A binder for this site on a nuclear transport factor 2 family protein from the Terrabacteria group has to satisfy several kinds of chemistry at once. Aromatic rings offer hydrophobic surface, glutamates lie among them, and a proline- and glycine-rich turn presents little besides backbone. No experiment lies behind what follows: structures and outcomes alike were computed.

Target sequence: MANHEHIERLVRRQARAWEINDFDLAAEDWLPDGELIAPGGRWTLPELRSEMEGFHAGYSDLKVTVANVFCSRDGTQVAIEWLWEVTRRSDGERSTTHDAIIVDLAEGQIKSWREYFDPTSSVEAPS

Starting design, a 64-residue minibinder: SDLRSKMTPPQERGFNYLQRRIRENPERADDPDFVAEIEEEAALAFGAGSELYDEVIDFLMSAR

Backbone model:
Amino acid sequence: MANHEHIERLVRRQARAWEINDFDLAAEDWLPDGELIAPGGRWTLPELRSEMEGFHAGYSDLKVTVANVFCSRDGTQVAIEWLWEVTRRSDGERSTTHDAIIVDLAEGQIKSWREYFDPTSSVEAPS
Amino acid sequence: SDLRSKMTPPQERGFNYLQRRIRENPERADDPDFVAEIEEEAALAFGAGSELYDEVIDFLMSAR
Repeated sequence: MANHEHIERLVRRQARAWEINDFDLAAEDWLPDGELIAPGGRWTLPELRSEMEGFHAGYSDLKVTVANVFCSRDGTQVAIEWLWEVTRRSDGERSTTHDAIIVDLAEGQIKSWREYFDPTSSVEAPS
Repeated sequence: SDLRSKMTPPQERGFNYLQRRIRENPERADDPDFVAEIEEEAALAFGAGSELYDEVIDFLMSAR
């Protein structure tokens, strides 16, 4: 569907914006009062700008792999599965995290971005 | 610094959030409802009963 393709492009812009440290690119898809919600916290758009800056200060070589994108029939909700591969600058260690997100759209823009991750995951278990 | 090296990027973001909440609410430092909120938020981000959770709570509560 054309609606799904537009949503896929929105999701890929979010991934790309984080990969290249371009918050203004990410913000183009957000309502000004949109929020990110995740286990243990929530962030406004200005707070997310600071988080992106801090992330790139501590990590490099982010690669976001978009594994799945699903949208509701009326185009107001999106489900995303994606992977973040990152290098920690302090020791060069490469790691991967998996994230699932439910996005609520209002007028085609992000009103809420709800992330879900499993804090007990052993994805980074030492050898 | 050592504590952050045990976190995933989204956990580190949550750690930043909790530190900010404490820093921005100094008048609530001894409020048991606020302490309970911080502990509950940390449990969601780090896993209740995990070693990482315990270390995070110890750090956050000593920084008050």

The binder's first helix lay against the target's aromatic residues, while its second reached the turn at target Pro39 and Gly40. Each trial altered the incumbent, the best design up to that point.

## Trial 1: G14A, A45S

With G14A and A45S, the design ranked far lower than the start. Binder Gly14, in the first helix, had only grazed target Trp43, and alanine grazed Gly40 instead. Ser45, like the alanine before it, sat loosely by the turn. Elsewhere, contacts with target Glu51, Phe55 and Phe117 disappeared, so these small additions may have disturbed the seating of the first helix.

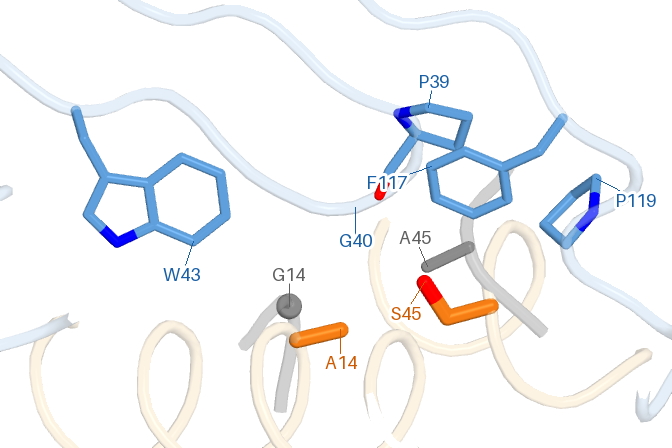
G14A and A45S near target Pro39, Gly40, Trp43 and Phe117, with old side chains gray, new ones orange and target residues blue. Each close-up shows one of several predicted models, with close polar atoms joined by dashes; the text counts only contacts that most of the models share.

## Trial 2: G14Q, L44F

G14Q with L44F gave a poorer predicted binder. Gln14 hydrogen-bonded to the backbone of target Gly40, and Phe44 extended leucine's contact with Pro39 to Phe117 and Pro119. However, binder Pro9 left target Phe55, Gln11 left Phe117, and Asn16 lost its bond to Glu51. The added bulk perhaps gained local contacts at the expense of the wider fit.

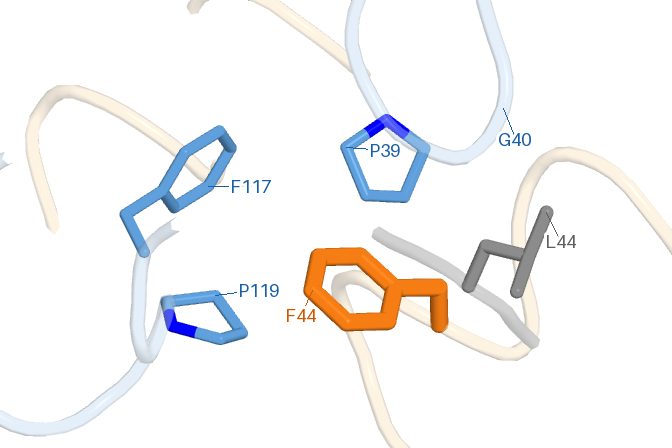
L44F beside target Pro39, Phe117 and Pro119.

## Trial 3: T8A, E41N, L44A, A45V

The combination T8A, E41N, L44A and A45V scored below the start. Ala8, in the loop before the first helix, kept little of threonine's contact with target Thr97, and binder Gln11 lost Phe117. The three second-helix positions kept their partners, so the contacts single out no culprit.

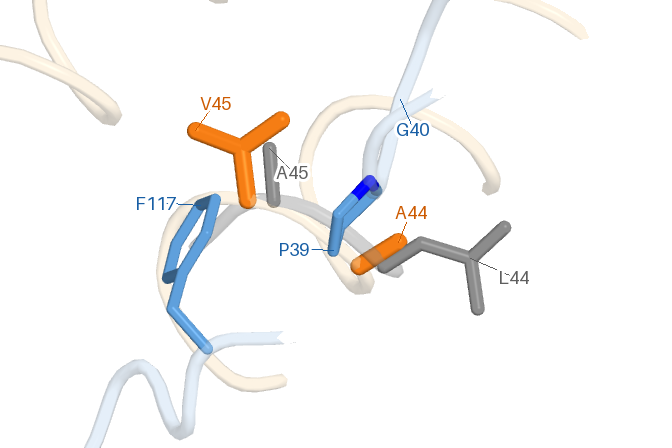
L44A and A45V near target Pro39, Gly40 and Phe117.

## Trial 4: R13W, Y17I, R20Q, L44A

Predicted affinity fell sharply with R13W, Y17I, R20Q and L44A, and the binder could not be placed reliably. Binder Arg13 and Arg20 had formed salt bridges with target Glu115 and Glu47, while Tyr17 had covered Gly40 through Trp43. Removing both charges and the flat ring probably left the first helix with too little to hold it.

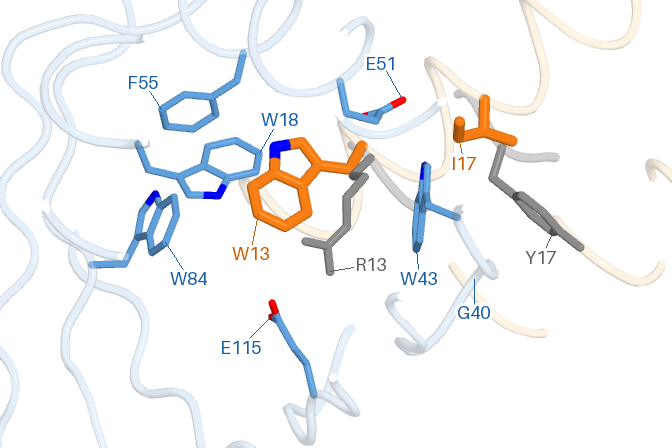
R13W and Y17I near target Trp43, Glu51 and Glu115.

## Trial 5: S5T, N16R, R20E, E41V

A design carrying S5T, N16R, R20E and E41V ranked far lower, with no dependable binding arrangement. Binder Asn16 had hydrogen-bonded to target Glu51, and Glu41 had rested against Gly40. R20E also reversed the charge facing target Glu47, which could be repulsive, though its share of the loss is unknown.

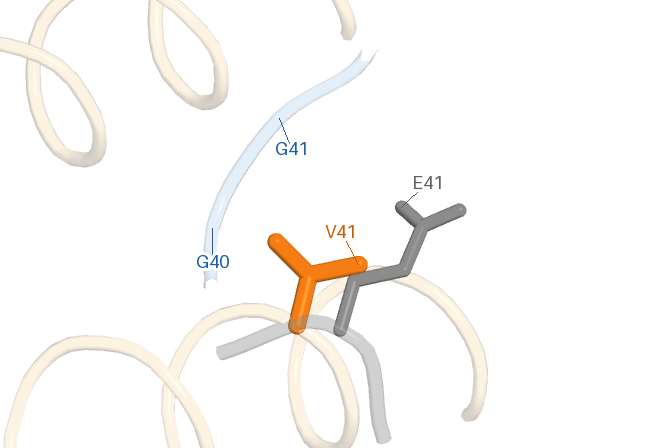
E41V beside target Gly40 and Gly41.

## Trial 6: P9Y, A63L

P9Y and A63L produced a better predicted binder, which became the incumbent. Pro9, at the start of the first helix, had touched target Phe55 and Tyr59. Tyrosine kept both, reached Trp84 and hydrogen-bonded to Glu51, while binder Asn16 gave up its own bond to that glutamate. Position 63, in the third helix, had no persistent target contact, making the ring among aromatic neighbours the likelier explanation.

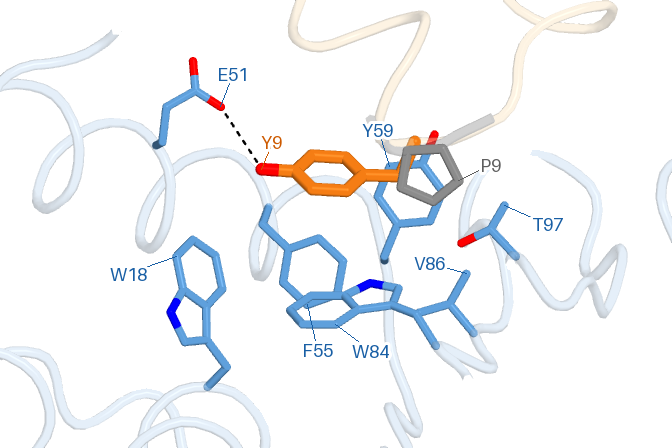
P9Y among target Glu51, Phe55, Tyr59 and Trp84.

## Trial 7: Y9P, A45V

Y9P together with A45V scored far below the new incumbent. Of tyrosine's partners, proline retained only target Tyr59. Val45 met Gly40 where alanine had met Pro39, and contacts with Thr97 and Phe117 were lost elsewhere. This fits a role for the ring, although the branched valine may have contributed.

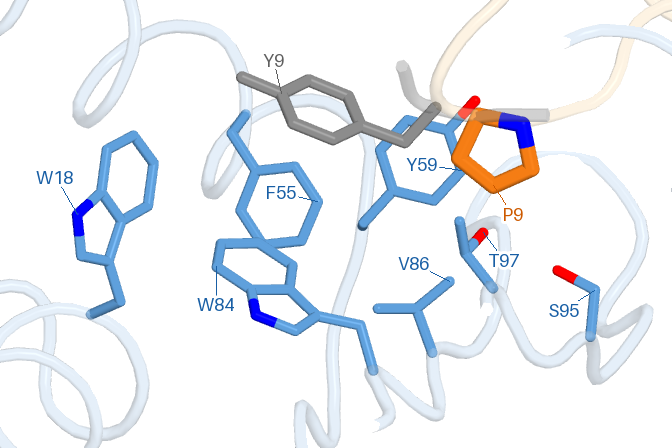
Y9P near target Phe55, Tyr59 and Trp84.

## Trial 8: A45L, F46L

The pair A45L and F46L was predicted to bind worse. Leu45 touched target Gly40 as well as Pro39, and position 46 stayed marginal to Pro119. Binder Glu41 lost its bond to the backbone of target Gly41, and Tyr9 lost Trp84, suggesting that the repacked second helix shifted the binder.

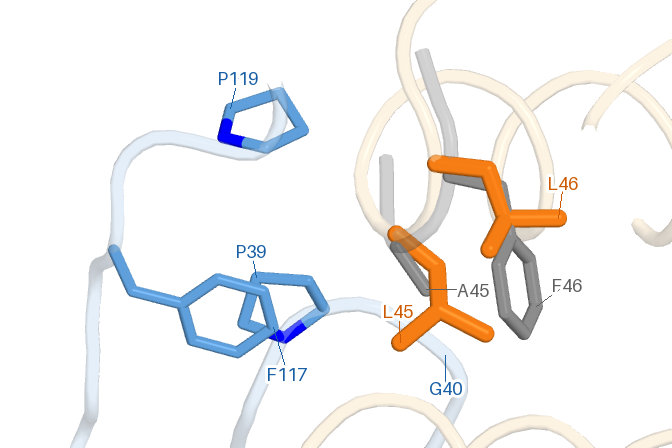
A45L and F46L near target Pro39, Gly40 and Pro119.

## Trial 9: Y9E, Y17F

Y9E and Y17F ranked far lower than the incumbent. Glu9 still reached target Phe55 and Tyr59 and hydrogen-bonded to Trp84, but lost the bond to Glu51. A carboxylate in aromatic surroundings, near another acid, was plausibly costly. Phe17, lacking the hydroxyl, lost target Gly40, and binder Ser5 no longer bonded to Arg88.

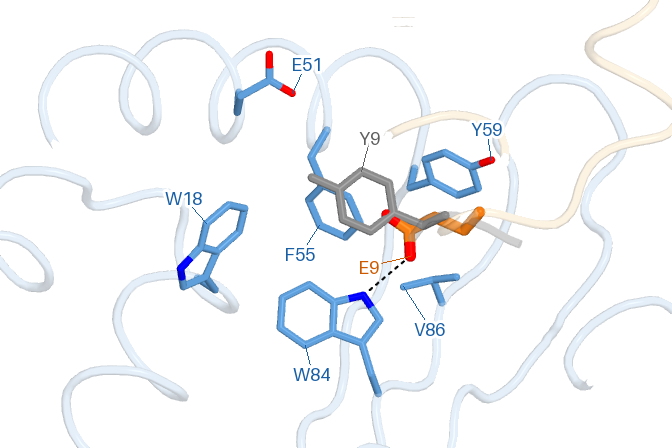
Y9E among target Glu51, Phe55, Tyr59 and Trp84.

## Trial 10: R13L, E41Q

After R13L and E41Q, predicted affinity fell and the binder sat differently. Arg13 had lain against target Trp43 and Glu51 while pairing with Glu115; leucine touched Phe117 instead. Gln41 met target Thr120, abandoning glutamate's backbone bonds to Gly40 and Gly41. These polar contacts may have been setting the orientation.

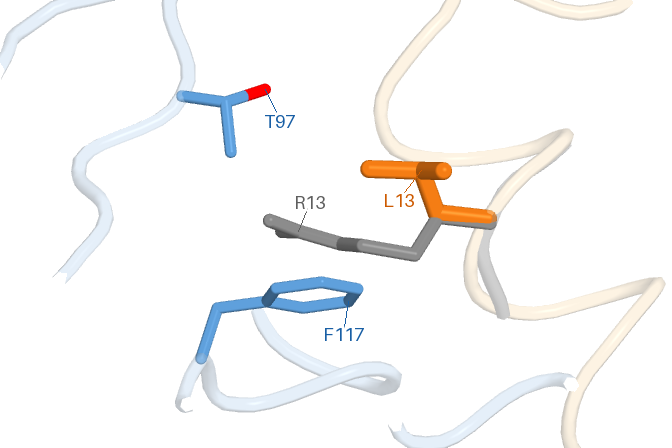
R13L near target Thr97 and Phe117, with the old binder laid onto the new pose.

## Trial 11: Y17W, R28L

Y17W with R28L scored above the incumbent and replaced it. Trp17 covered the same target stretch as tyrosine, Gly40 through Trp43, and added a hydrogen bond to the backbone of Arg42. An indole seems suited to this exposed main chain, offering a broad face and an NH donor. Loop position 28 stayed off the interface, though an indirect effect remains possible.

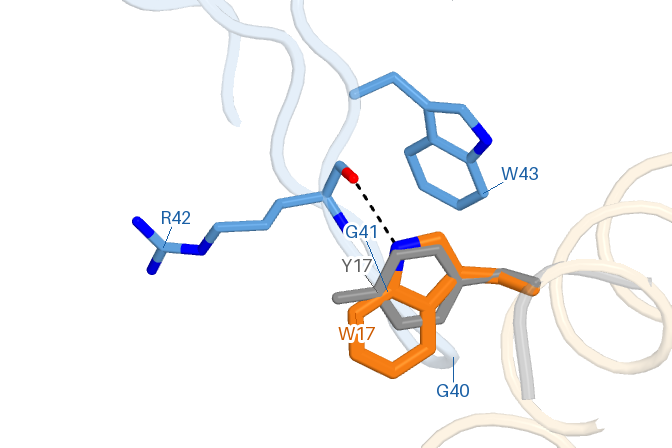
Y17W against target Gly40, Gly41, Arg42 and Trp43.

## Trial 12: R13Y, E41K

R13Y and E41K made a much poorer predicted binder, whose position on the target was uncertain. Tyrosine could not reproduce the salt bridge from binder Arg13 to target Glu115. Lysine, unlike glutamate, cannot accept side-chain hydrogen bonds from the backbone at Gly40 and Gly41. Either loss could have mattered.

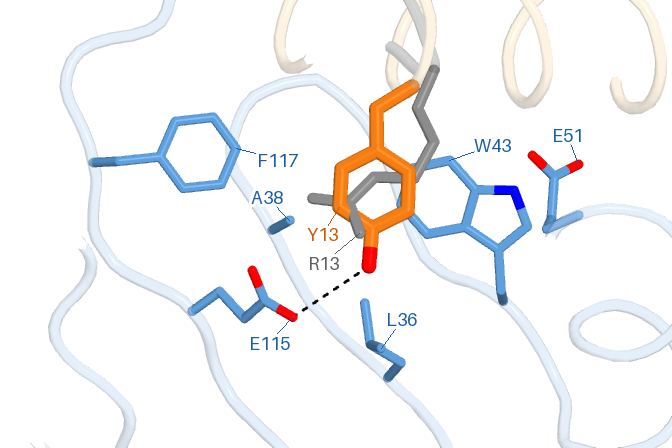
R13Y near target Trp43, Glu51 and Glu115.

## Trial 13: R13Q, F46G

With R13Q and F46G, the design ranked far lower and yielded no trustworthy complex. Glutamine is polar but lacks arginine's reach and its charge for target Glu115. Binder Phe46 had only brushed Pro119, but glycine there might have destabilized the second helix.

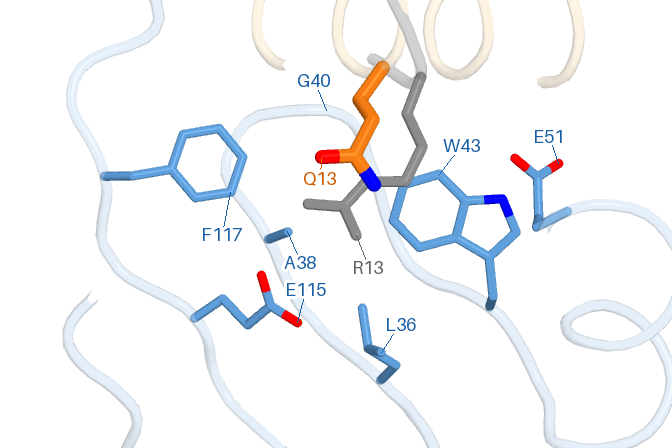
R13Q near target Trp43, Glu51 and Glu115.

## Trial 14: L44F, A45L

L44F and A45L were together predicted to bind worse. Phe44 added target Pro119 to its contact with Pro39, while Leu45 traded Pro39 for Gly40. Meanwhile binder Trp17 lost packing against Arg42, Glu41 against Gly40, and Gln11 against Phe117. Larger side chains beside the turn apparently displaced other contacts.

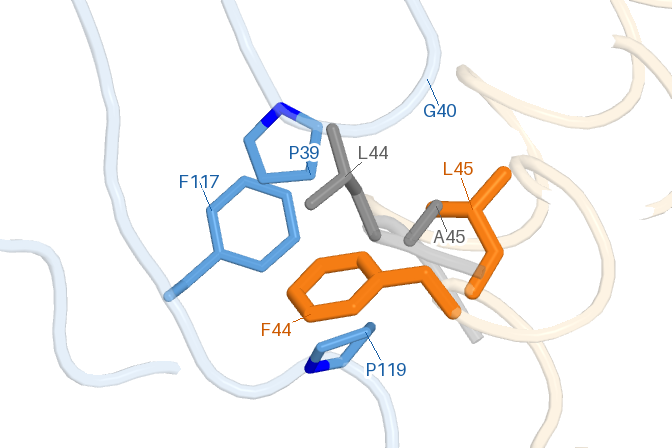
L44F and A45L near target Pro39, Gly40 and Pro119.

## Trial 15: T8W, P10D, W17Y, R20E

Predicted affinity dropped steeply with T8W, P10D, W17Y and R20E, and no reliable placement emerged. Binder Thr8 had touched target Ser122, Pro10 had met Thr97 and Phe117, and Trp17 had bonded to Arg42. Arg20 was by then only loosely near Glu47, so no broken salt bridge explains the result. Two new acids facing an acid-bearing site may have compounded the loss of the indole.

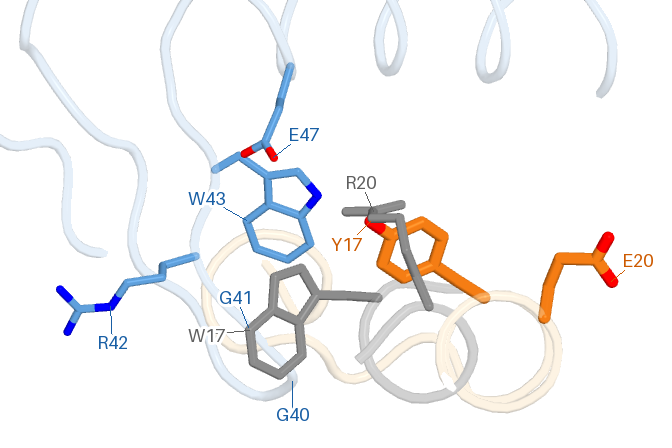
W17Y and R20E near target Arg42, Trp43 and Glu47, with the variant laid onto the earlier design's pose.

## Trial 16: T8N, Y9P, W17Y, E41Q

The set T8N, Y9P, W17Y and E41Q scored below the incumbent. Asn8 left target Ser122, Pro9 lost Trp84 and the Glu51 bond, and Tyr17 lost Gly40 and the Arg42 bond. Gln41 preserved both backbone bonds to the turn, so an amide could make them too. That points tentatively to the smaller rings at 9 and 17 as the main cost.

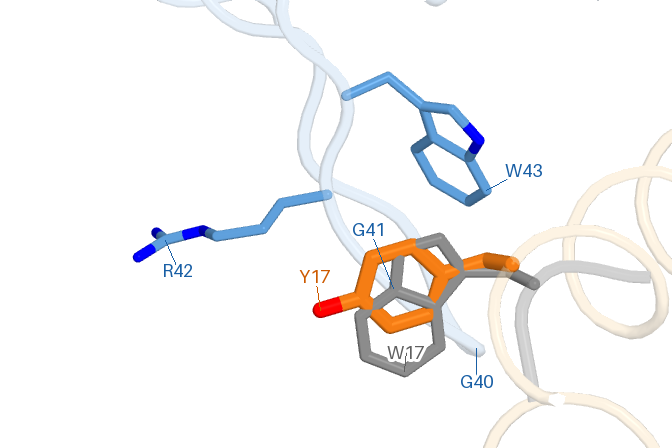
W17Y beside target Gly40, Gly41, Arg42 and Trp43.

## Trial 17: Y9W, P10Q, S50T, D54R

Y9W, P10Q, S50T and D54R ranked higher and were kept. Trp9 gave up the hydrogen bond to target Glu51 but lay against that residue, Phe55, Tyr59 and Trp84, suggesting that aromatic surface mattered more than the hydroxyl. Gln10 retained proline's contacts with Thr97 and Phe117, reached Trp84 and hydrogen-bonded to Thr97. Binder Thr50 just grazed target Thr120, and Arg54 had no lasting contact. The gain cannot be assigned to any one substitution.

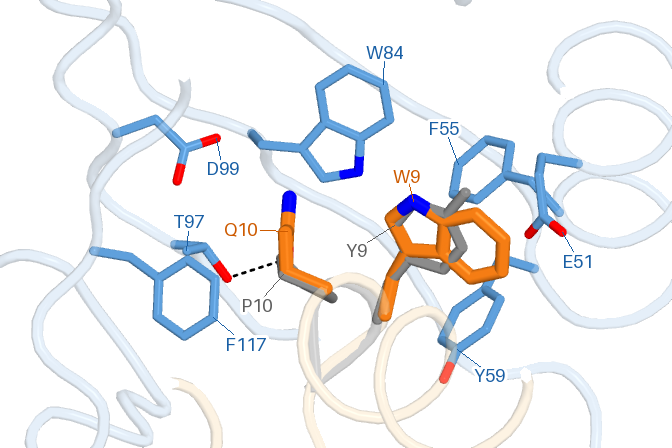
Y9W and P10Q among target Phe55, Tyr59, Trp84, Thr97 and Phe117.

## What the target wants

The best design overall: SDLRSKMTWQQERGFNWLQRRIRENPELADDPDFVAEIEEEAALAFGAGTELYREVIDFLMSLR

It ranked far higher than the start and had a confidently predicted interface, carrying P9W, P10Q, Y17W, R28L, S50T, D54R and A63L.

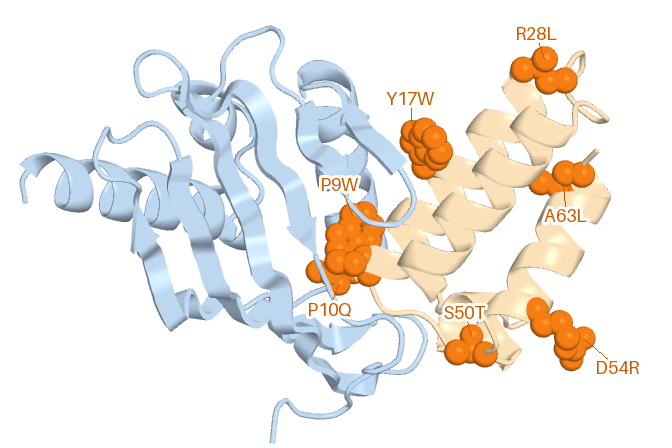
The final complex, target pale blue and binder pale orange, with side chains that differ from the start as orange spheres.

Since substitutions always came in groups, these preferences are inferences. The predictions favor a large aromatic at binder position 9, against target Phe55, Tyr59 and Trp84, and tryptophan at 17, across Gly40 through Trp43. Between them they favor Arg13, paired with target Glu115; every design that replaced it ranked lower. Glutamine fits at 10, bonding to target Thr97. In support, binder Gln11 meets target Phe117, Glu12 bonds to Tyr59, Arg20 pairs with Glu51, and residues 5 and 7 make backbone bonds to Arg88.

At the target's turn, the predictions favor a hydrogen-bond acceptor such as glutamate at binder position 41, with Leu44 and a small Ala45 against Pro39. They argue against added bulk at 14, 44 or 45, acids at 9 or 20, and the loss of the positive charge at 13.